# Tuning an antibody against a Cellulosilyticum DUF6514 protein

The target is a DUF6514 family protein from Cellulosilyticum: MTIEKVLVGKNDLPLGTVNYYMIKKLGYYGEDFYGVEVAESSSDQMTSHIEYFSENAAEANELVTALYKNSVSGVHLQEVIDELIH

The starting binder is an antibody Fv: VH: EVQLVESGGGLVQPGGSLRLSCVASGLSFRISIMSWVRQAPGKGLEWVSAIKGKRGTTYYSDSVKGRFTISRDSSMNTLYLQMDSLRVEDTAVYFCARQGFLIIGGGVLLSSEFDYWGQGTLVTVSS VL: QSVVTQPPSVSAAPGQKVTISCSGGSFVTDGNLFSWYQQLPGTAPKLLIYDNNKRSSGIPDRFSGSKSGTSATLDITGLQTGDEADYYCGTVDRSRNAWVFGGGTKLTVL

Co-folded model of the target and the binder:
């Protein structure tokens, strides 16, 4: 599985960095499927939260931009996806 | 490019009905809060109704509750406002507008930010 | 019920500064975020300021916003004749799940 990702925004915080990516994977039949990744890093830890949800790159870009502008923590990503996409 | 185009305005008698449409391009309704905002001639802006997310949670101002229904086409980027039991005071230009998100924790909250607007469609309610 | 108050009009000469106030009622808390809109004659509103003090894309820095307590302020410096428009503030009454606009301020550039 090939994953491509584009950095949309970055928040530098005192204890670490949060990166917001639009991500793409190639589906079983060759279709593109898009999502978001919230990647959090500190001096000792790196965590990543990923949700794929769209066949539309523009829609994924809109959501990741909103996550970035609102400084959404990765632990909350699933709840946001559930509320908007579900 | 984001575009919002309203249609469906016109002249209608009090007690009548009218359905407005707003066709959006360049954005996704399921990750948007879409609103209708109206402006009576010579008056200020008044929020009318909003719809949020794929589940389509709806919100209405007190002035239109029970008379207006906001909805959308699930497969297209078209927003609707069904207006029933129309009154003279509903006379206004009706704008379709998109709002950005306010996200706190895992909650998607109502934002005050109307970042895209259509050019409006005029509804006149008159005998 | 939820009311946001703006002065009905302000005026100043080209090159001058104006300040437009936006006073919220008791529903406004420290967490409320205000937005500002410009409406040129015969056109749709345009977002100027969001989140109290952030300029929308393409808005020149002579437009600035701020919030203090339950009130918000739009400052316009270096006034130009093209700034003559109606200006609206807006915020959310979260207890009622309703958007509330101020009554609007007509800016005349004399």
């Amino acid at each position: 599985m090939t994953i491509e990702k584009v950095l949309v925004g970055k928040n530098d915080l005192p204890l670490g960095t949060v990166n917001y990516y639009m991500i793409k994977k190639l589906g079983y039949y060759g279709e593109d499927f898009y999502g978001v990744e919230v990647a959090e890093s500190s001096s000792d830890q790196m965590t990543s939260h990923i949700e794929y949800f769209s066949e539309n790159a523009a829609e994924a870009n809109e959501l990741v931009t909103a996550l970035y502008k609102n400084s959404v923590s990765g632990v909350h990503l699933q709840e946001v996806i559930d509320e908007l996409i579900h | 490019e984001v575009q919002l185009v309203e249609s469906g305005g016109g002249l209608v008698q009090p007690g009548g009905s009218l359905r407005l449409s707003c066709v959006a391009s360049g954005l996704s309704f399921r990750i948007s809060i879409m609103s209708w905002v109206r402006q009576a001639p010579g008056k200020g802006l008044e929020w009318v109704s909003a719809i949020k997310g794929k589940r389509g949670t709806t919100y209405y101002s007190d002035s239109v509750k029970g008379r207006f229904t906001i909805s959308r086409d699930s497969s297209m980027n078209t927003l609707y406002l069904q207006m029933d039991s129309l009154r003279v005071e509903d006379t206004a230009v009706y704008f379709c507008a998109r709002q950005g998100f306010l996200i706190i924790g895992g909650g998607v909250l109502l934002s005050s930010e109307f970042d895209y607007w259509g050019q409006g469609t005029l509804v006149t309610v008159s005998s | 019920q939820s009311v946001v108050t703006q002065p009905p009009s302000v005026s100043a000469a080209p090159g001058q500064k104006v300040t437009i106030s936006c006073s919220g009622g008791s529903f406004v808390t420290d967490g409320n975020l205000f937005s500002w809109y410009q409406q040129l004659p015969g056109t749709a509103p345009k977002l100027l300021i969001y989140d109290n003090n952030k300029r929308s894309s393409g808005i020149p820095d002579r437009f600035s916003g701020s919030k203090s307590g339950t009130s918000a302020t739009l400052d316009i410096t270096g006034l130009q004749t093209g700034d003559e428009a109606d200006y609206y503030c807006g915020t959310v009454d979260r207890s009622r799940n309703a958007w509330v606009f101020g009554g609007g301020t007509k800016l005349t550039v004399l």

The site is mostly helical, with acidic target residues (Glu59, Glu62, Glu83) alongside nonpolar ones (Ala66, Val72, Val80, Leu84, Ile85). The heavy-chain loops cover it: CDR-H1 sits by Glu59, CDR-H2 meets the target's C-terminal end, and CDR-H3 lies across Ala66, Asn70, Val80 and Leu84.

Numbering runs sequentially along each chain, not by an antibody scheme. Every structure and binding outcome here is computed, and none is measured. Each trial mutates the working design, meaning the best one so far.

1. What does heavy-chain F101L + G105Y do? The pair is predicted to bind much more weakly. In the starting CDR-H3, Phe101 rests on target Ala66 and Leu84, while Gly105 grazes target Val72, His76 and Val80. The mutant cannot be placed reliably, and this trial alone cannot say which change is responsible.

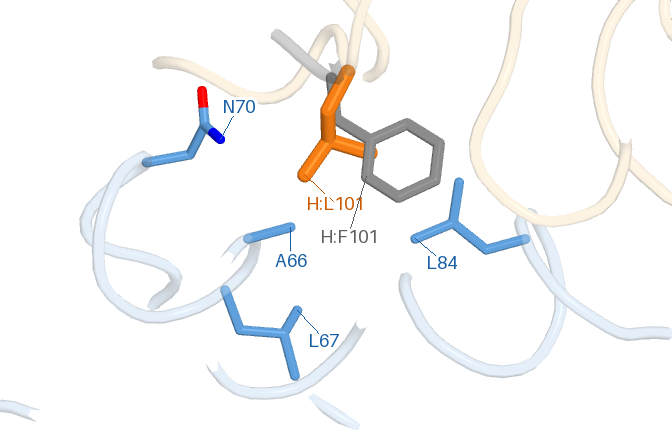
Heavy-chain F101L near target Ala66, Leu67, Asn70 and Leu84, with the old side chain gray, the new one orange and the target blue. Dashes in these pictures mark polar contacts in a single prediction; the text goes by what most predictions agree on, which may be fewer bonds.

2. How does heavy-chain R30G + K52F fare? Predicted affinity decreases. Arg30 in CDR-H1 forms a salt bridge with target Glu59 and hydrogen-bonds to the backbone of target Phe53, while Lys52 in CDR-H2 pairs with target Glu83. The mutant's pose is uncertain, but removing positive charges that face an acidic surface is a plausible cost.

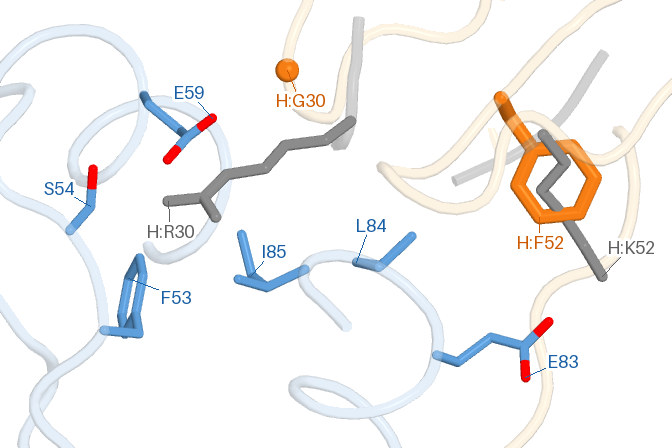
Heavy-chain R30G + K52F with target Phe53, Glu59, Glu83 and Ile85.

3. What about heavy-chain S28N + I31N, both in CDR-H1? The calculation strongly disfavors it. Ser28 hydrogen-bonds to target Glu59, and Ile31 lies against target Glu59, Glu62 and Leu63. No dependable structure emerges for the mutant, though a polar asparagine may be a poor substitute for isoleucine's nonpolar packing.

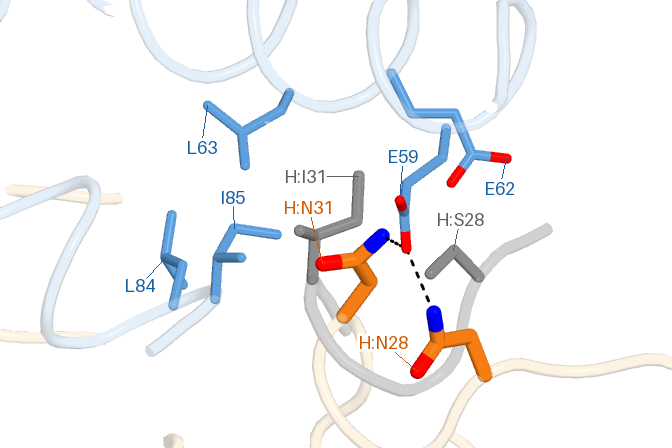
Heavy-chain S28N + I31N beside target Glu59, Glu62 and Leu63.

4. What happens with heavy-chain G26N + R30Y + I103V? By the model, it is far less likely to bind. Gly26 has no lasting contact, but tyrosine cannot replace Arg30's salt bridge, and valine shortens Ile103, which touches target Asn70, Val72 and Val80. With the new pose unresolved, the blame cannot be divided.

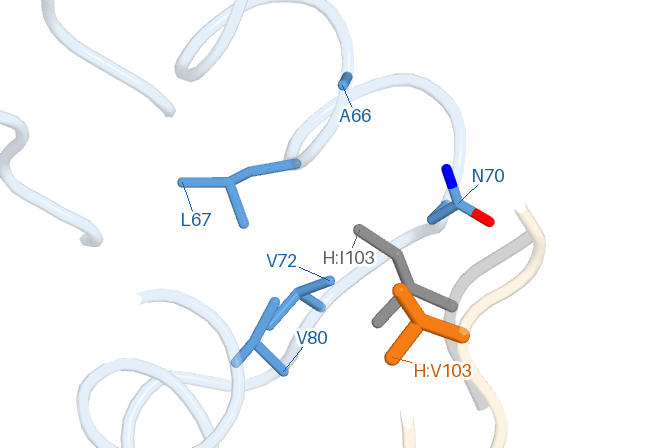
Heavy-chain I103V among target Ala66, Asn70, Val72 and Val80.

5. What does heavy-chain G105K do alone? Predicted affinity decreases sharply, and the complex has no trustworthy pose. Gly105 only brushes the target, so light contact does not guarantee spare room. CDR-H3 may need glycine's small size or backbone freedom here.

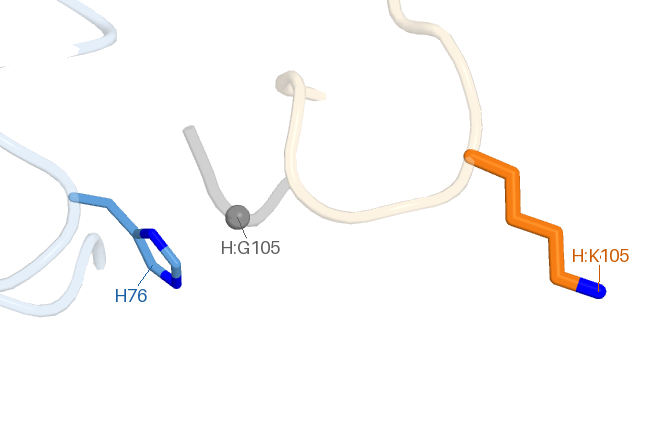
Heavy-chain G105K laid onto the working design's pose, near target His76.

6. And heavy-chain G106R, next door? It is predicted to be very harmful. Gly106 skims target His76, Glu79, Val80 and Glu83. The nearby glutamates might seem to suit arginine, yet the mutant finds no convincing placement, which suggests that loop shape outweighs charge at this position.

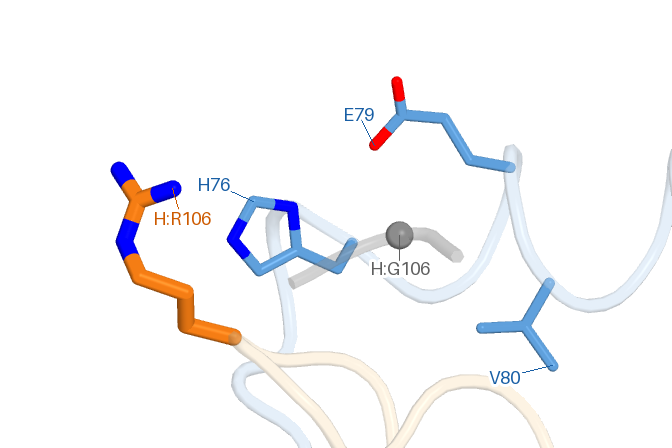
Heavy-chain G106R laid onto the working design's pose, near target His76, Glu79 and Val80.

7. How does heavy-chain F101L do by itself? It is predicted to bind much more tightly and becomes the working design. Leucine keeps phenylalanine's contacts with target Ala66 and Leu84, and its backbone gains a hydrogen bond to target Asn70, although heavy-chain Lys54 loses touch with target His86. The smaller side chain probably lets the loop settle against the helix. This also points to G105Y as the problem in trial 1.

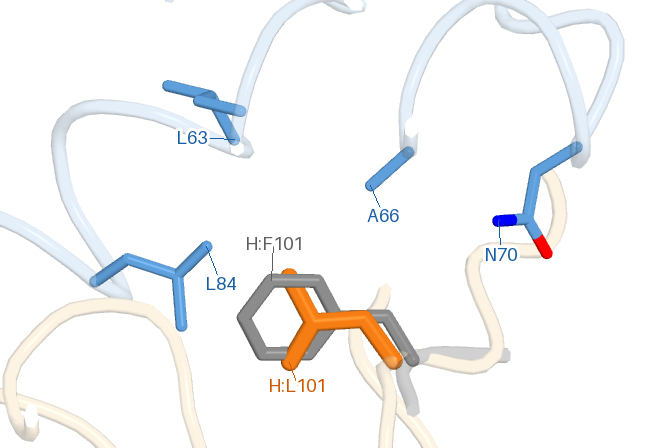
Heavy-chain F101L with target Leu63, Ala66, Asn70 and Leu84.

8. What comes of heavy-chain S28P + G107R with light-chain R94Y? Predicted affinity increases, and all three are carried forward. Pro28 trades serine's hydrogen bond to target Glu59 for broader packing on Ala58, Glu59 and Glu62. Arg107, like the glycine before it, only grazes target Glu83, and light-chain position 94 makes no steady contact. Heavy-chain Ile31 shifts from target Leu63 to Ile85, and heavy-chain Ile103 gains target Ala66. Better packing may explain the gain, but no mutation is isolated.

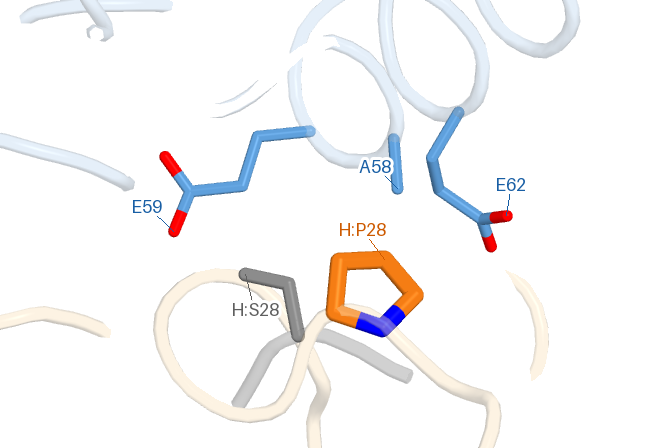
Heavy-chain S28P beside target Ala58, Glu59 and Glu62.

9. What is the effect of heavy-chain T58A with light-chain S56P? Predicted affinity is about the same, so the working design stays. These positions, in CDR-H2 and CDR-L2, have no stable contact with the target before or after.

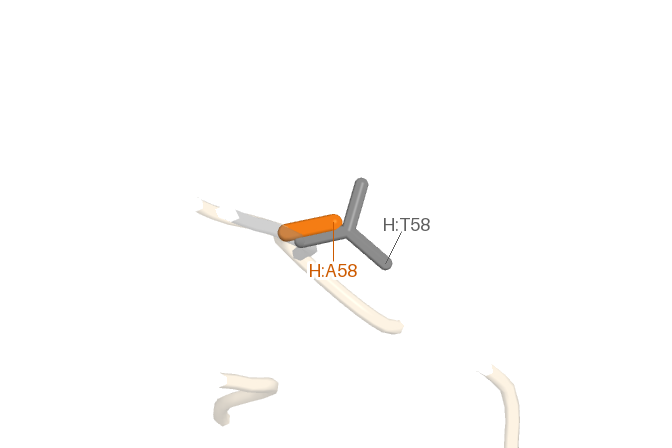
Heavy-chain T58A, with no target residue close enough to draw.

10. How about light-chain S56P alone? It is predicted to be harmless but brings no gain, and is not kept. Neither serine nor proline engages the target, consistent with the previous trial.

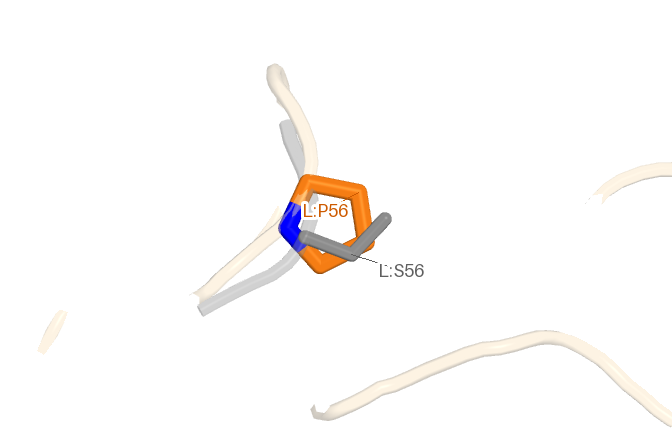
Light-chain S56P, with no target residue in drawing range.

11. Where does heavy-chain L101F + G105D + E113L lead? The variant is predicted to bind much more weakly. Phe101 loses the backbone bond to target Asn70, Asp105 grazes only target His76, and position 113 stays out of contact. Heavy-chain Lys54 also loses its backbone bond to target Leu84. Earlier trials make both the phenylalanine and the lost glycine likely contributors.

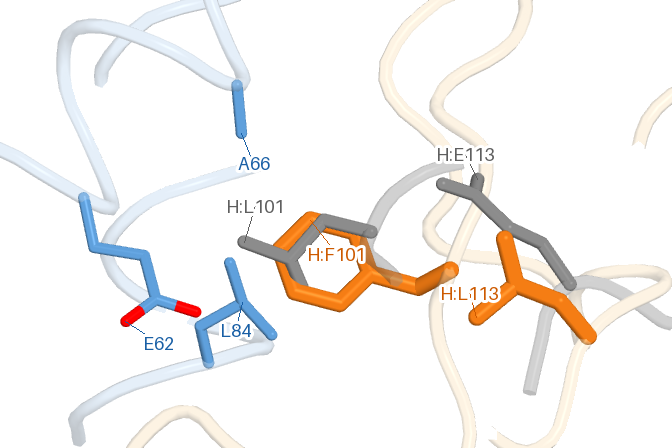
Heavy-chain L101F + E113L with target Glu62, Ala66 and Leu84.

12. What does the calculation make of heavy-chain R30T + R55P + G105P? It is strongly disfavored. Thr30 offers target Glu59 a hydrogen bond in place of a salt bridge, Pro55 loosens the contact with target His86, and Pro105 presses on target His76. Backbone bonds vanish between heavy-chain Lys54 and target Leu84, and from heavy-chain Leu101 and Ile103 to target Asn70. The rigid prolines may be distorting both loops.

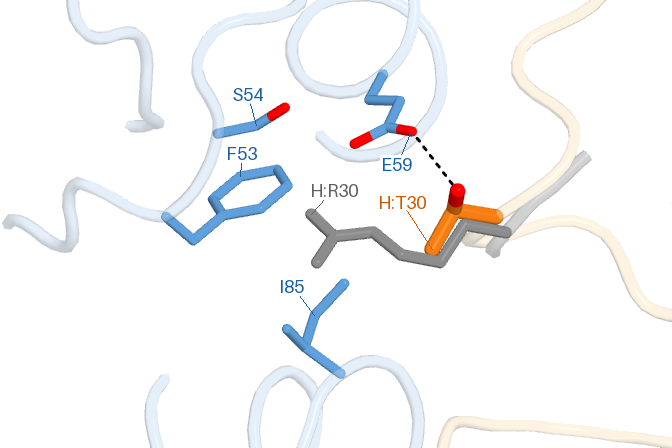
Heavy-chain R30T near target Phe53, Ser54, Glu59 and Ile85.

13. How does heavy-chain K52F + L102G + V108A turn out? Predicted affinity falls steeply. Phe52 gives up the salt bridge to target Glu83. Ala108 keeps its backbone bond to that glutamate but loses valine's packing on target Glu83 and Leu84. Position 102 still just brushes target Asn70, while neighboring Ile103 loses its bond to it. A new backbone bond from heavy-chain Lys54 to target Glu83 apparently cannot compensate.

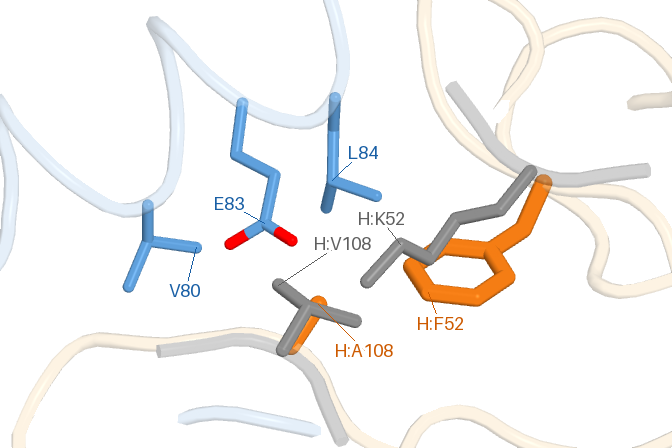
Heavy-chain K52F + V108A with target Val80, Glu83 and Leu84.

14. What follows from heavy-chain R98L, at the base of CDR-H3? Predicted binding is essentially unchanged, and Arg98 stays. Leucine loses the salt bridge to target Glu62, and CDR-H1 rearranges its contacts: the backbones of Arg30 and Ile31 now bond to Glu62, while Pro28 sheds some packing and Arg30 loses its bridge to target Glu59. Gains and losses may roughly cancel.

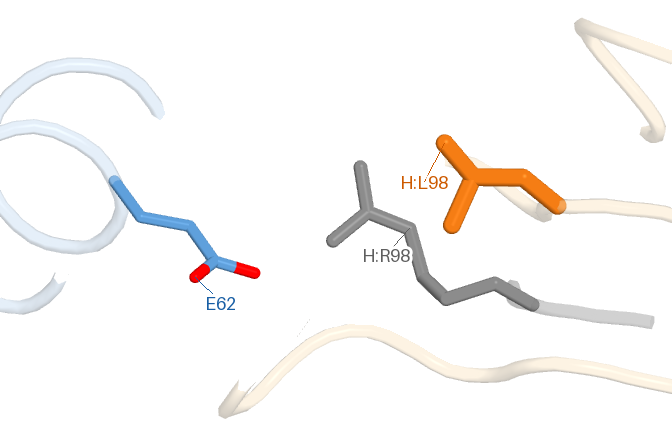
Heavy-chain R98L next to target Glu62.

15. What about heavy-chain I104V with light-chain W99V? The pair is predicted to be helpful, and both join the working design. Neither position, in CDR-H3 or CDR-L3, holds a steady contact with the target before or after, so the contacts do not explain the gain.

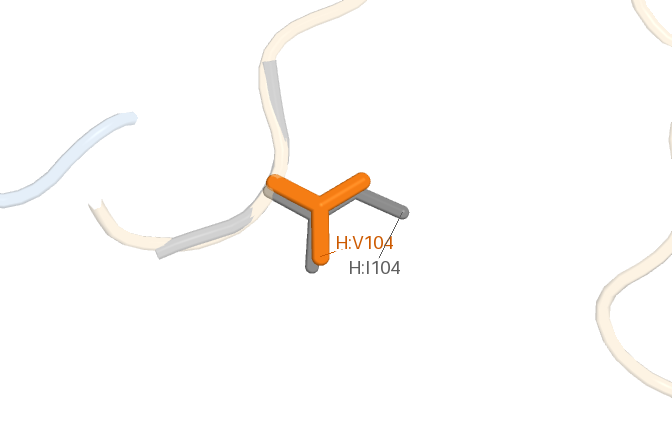
Heavy-chain I104V, with no target residue near enough to show.

16. How does heavy-chain L101K compare? It is predicted to bind more weakly. Lysine adds a salt bridge to target Glu62 and keeps the contacts with target Asn70 and Leu84, but no longer rests on Ala66. Heavy-chain Arg30 also loses its packing on target Glu59. A snug nonpolar fit seems worth more here than an extra charge pair.

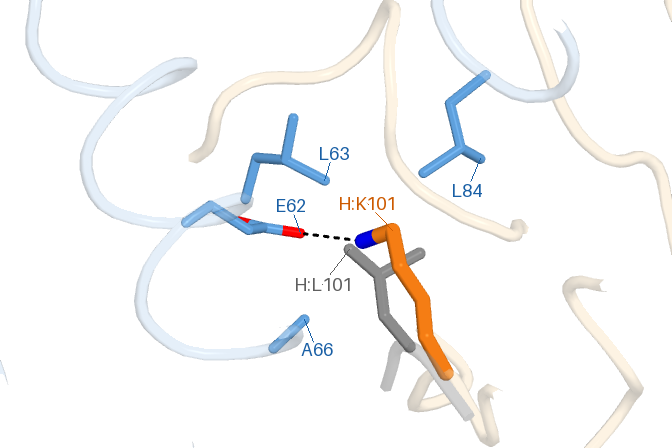
Heavy-chain L101K among target Glu62, Leu63, Ala66 and Leu84.

17. What does heavy-chain I31F change? The design is less likely to bind, by the model. The ring keeps target Glu59 and Ile85 and exchanges Glu62 for Leu63. Heavy-chain Pro28, Arg30 and Ile103 lose their contacts with target Ala58, Ile85 and Ala66 respectively, suggesting that the added bulk displaces other parts of the interface.

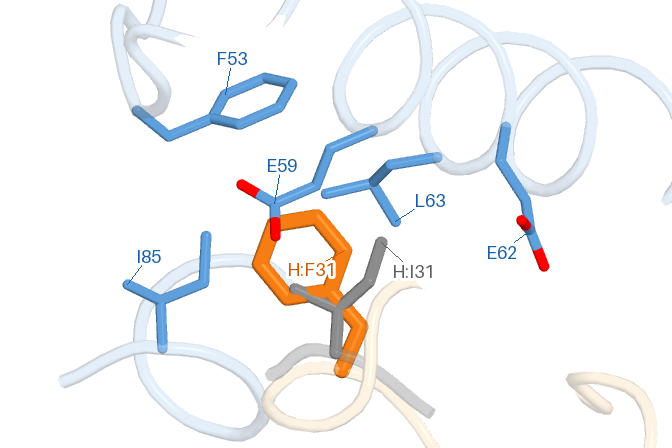
Heavy-chain I31F with target Phe53, Glu59, Glu62, Leu63 and Ile85.

18. What results from heavy-chain L101F + I103V + G106Q? Predicted affinity decreases. Phe101 again lacks the bond to target Asn70, and Val103 no longer reaches target Ala66. Gln106 lies against target His76 and Glu79 but loses the backbone bond that Gly106 makes to His76 in the working design. Any of these could contribute, though only the swap at 101 has been tested alone.

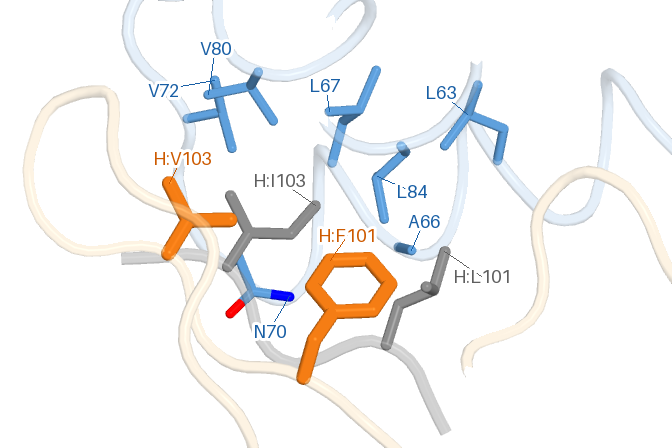
Heavy-chain L101F + I103V with target Ala66, Asn70, Val72, Val80 and Leu84.

The best design is the one from trial 15, which is predicted to bind much more tightly than the start and has a confidently modelled interface. It carries heavy-chain S28P + F101L + I104V + G107R and light-chain R94Y + W99V.

Its sequence is: VH: EVQLVESGGGLVQPGGSLRLSCVASGLPFRISIMSWVRQAPGKGLEWVSAIKGKRGTTYYSDSVKGRFTISRDSSMNTLYLQMDSLRVEDTAVYFCARQGLLIVGGRVLLSSEFDYWGQGTLVTVSS VL: QSVVTQPPSVSAAPGQKVTISCSGGSFVTDGNLFSWYQQLPGTAPKLLIYDNNKRSSGIPDRFSGSKSGTSATLDITGLQTGDEADYYCGTVDYSRNAVVFGGGTKLTVL

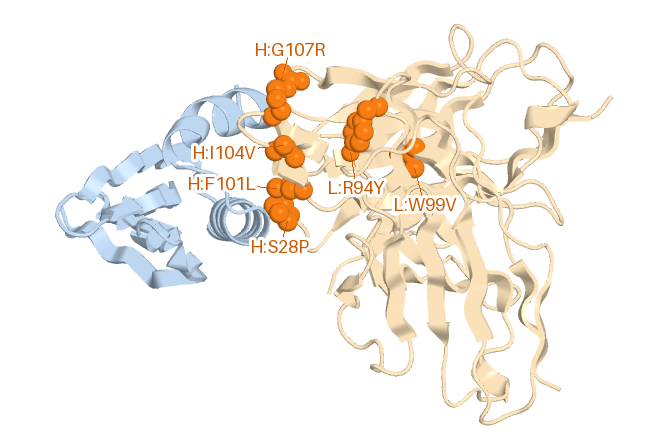
The whole final complex, with the target pale blue, the binder pale orange and the side chains that differ from the start as orange spheres.

So what does this target want? The predictions favor aliphatic side chains in heavy-chain CDR-H3, with the loop's backbone bonded to target Asn70. The clearest case is Leu101, which fits target Ala66 and Leu84 and outperforms both phenylalanine and lysine. Heavy-chain Ile103 and Val108 extend the packing to target Val72, Val80 and Glu83. Variants that shorten them are disfavored, though always alongside other mutations. In CDR-H1, Ile31 is preferred to phenylalanine, and Pro28 belongs to a favored combination.

Around that core, the predictions favor positive charges facing the target's glutamates. In the final model, heavy-chain Arg30 pairs with target Glu59, and heavy-chain Lys52 and Arg107 with target Glu83, while heavy-chain Lys54 and Arg55 hold the target's C-terminal backbone. The bridge from heavy-chain Arg98 to target Glu62 appears dispensable.

The calculations argue against replacing heavy-chain Gly105 or Gly106, since every variant that does so fares worse. They also discourage phenylalanine at heavy-chain 31 or 101, and trading the nonpolar fit of Leu101 for another salt bridge.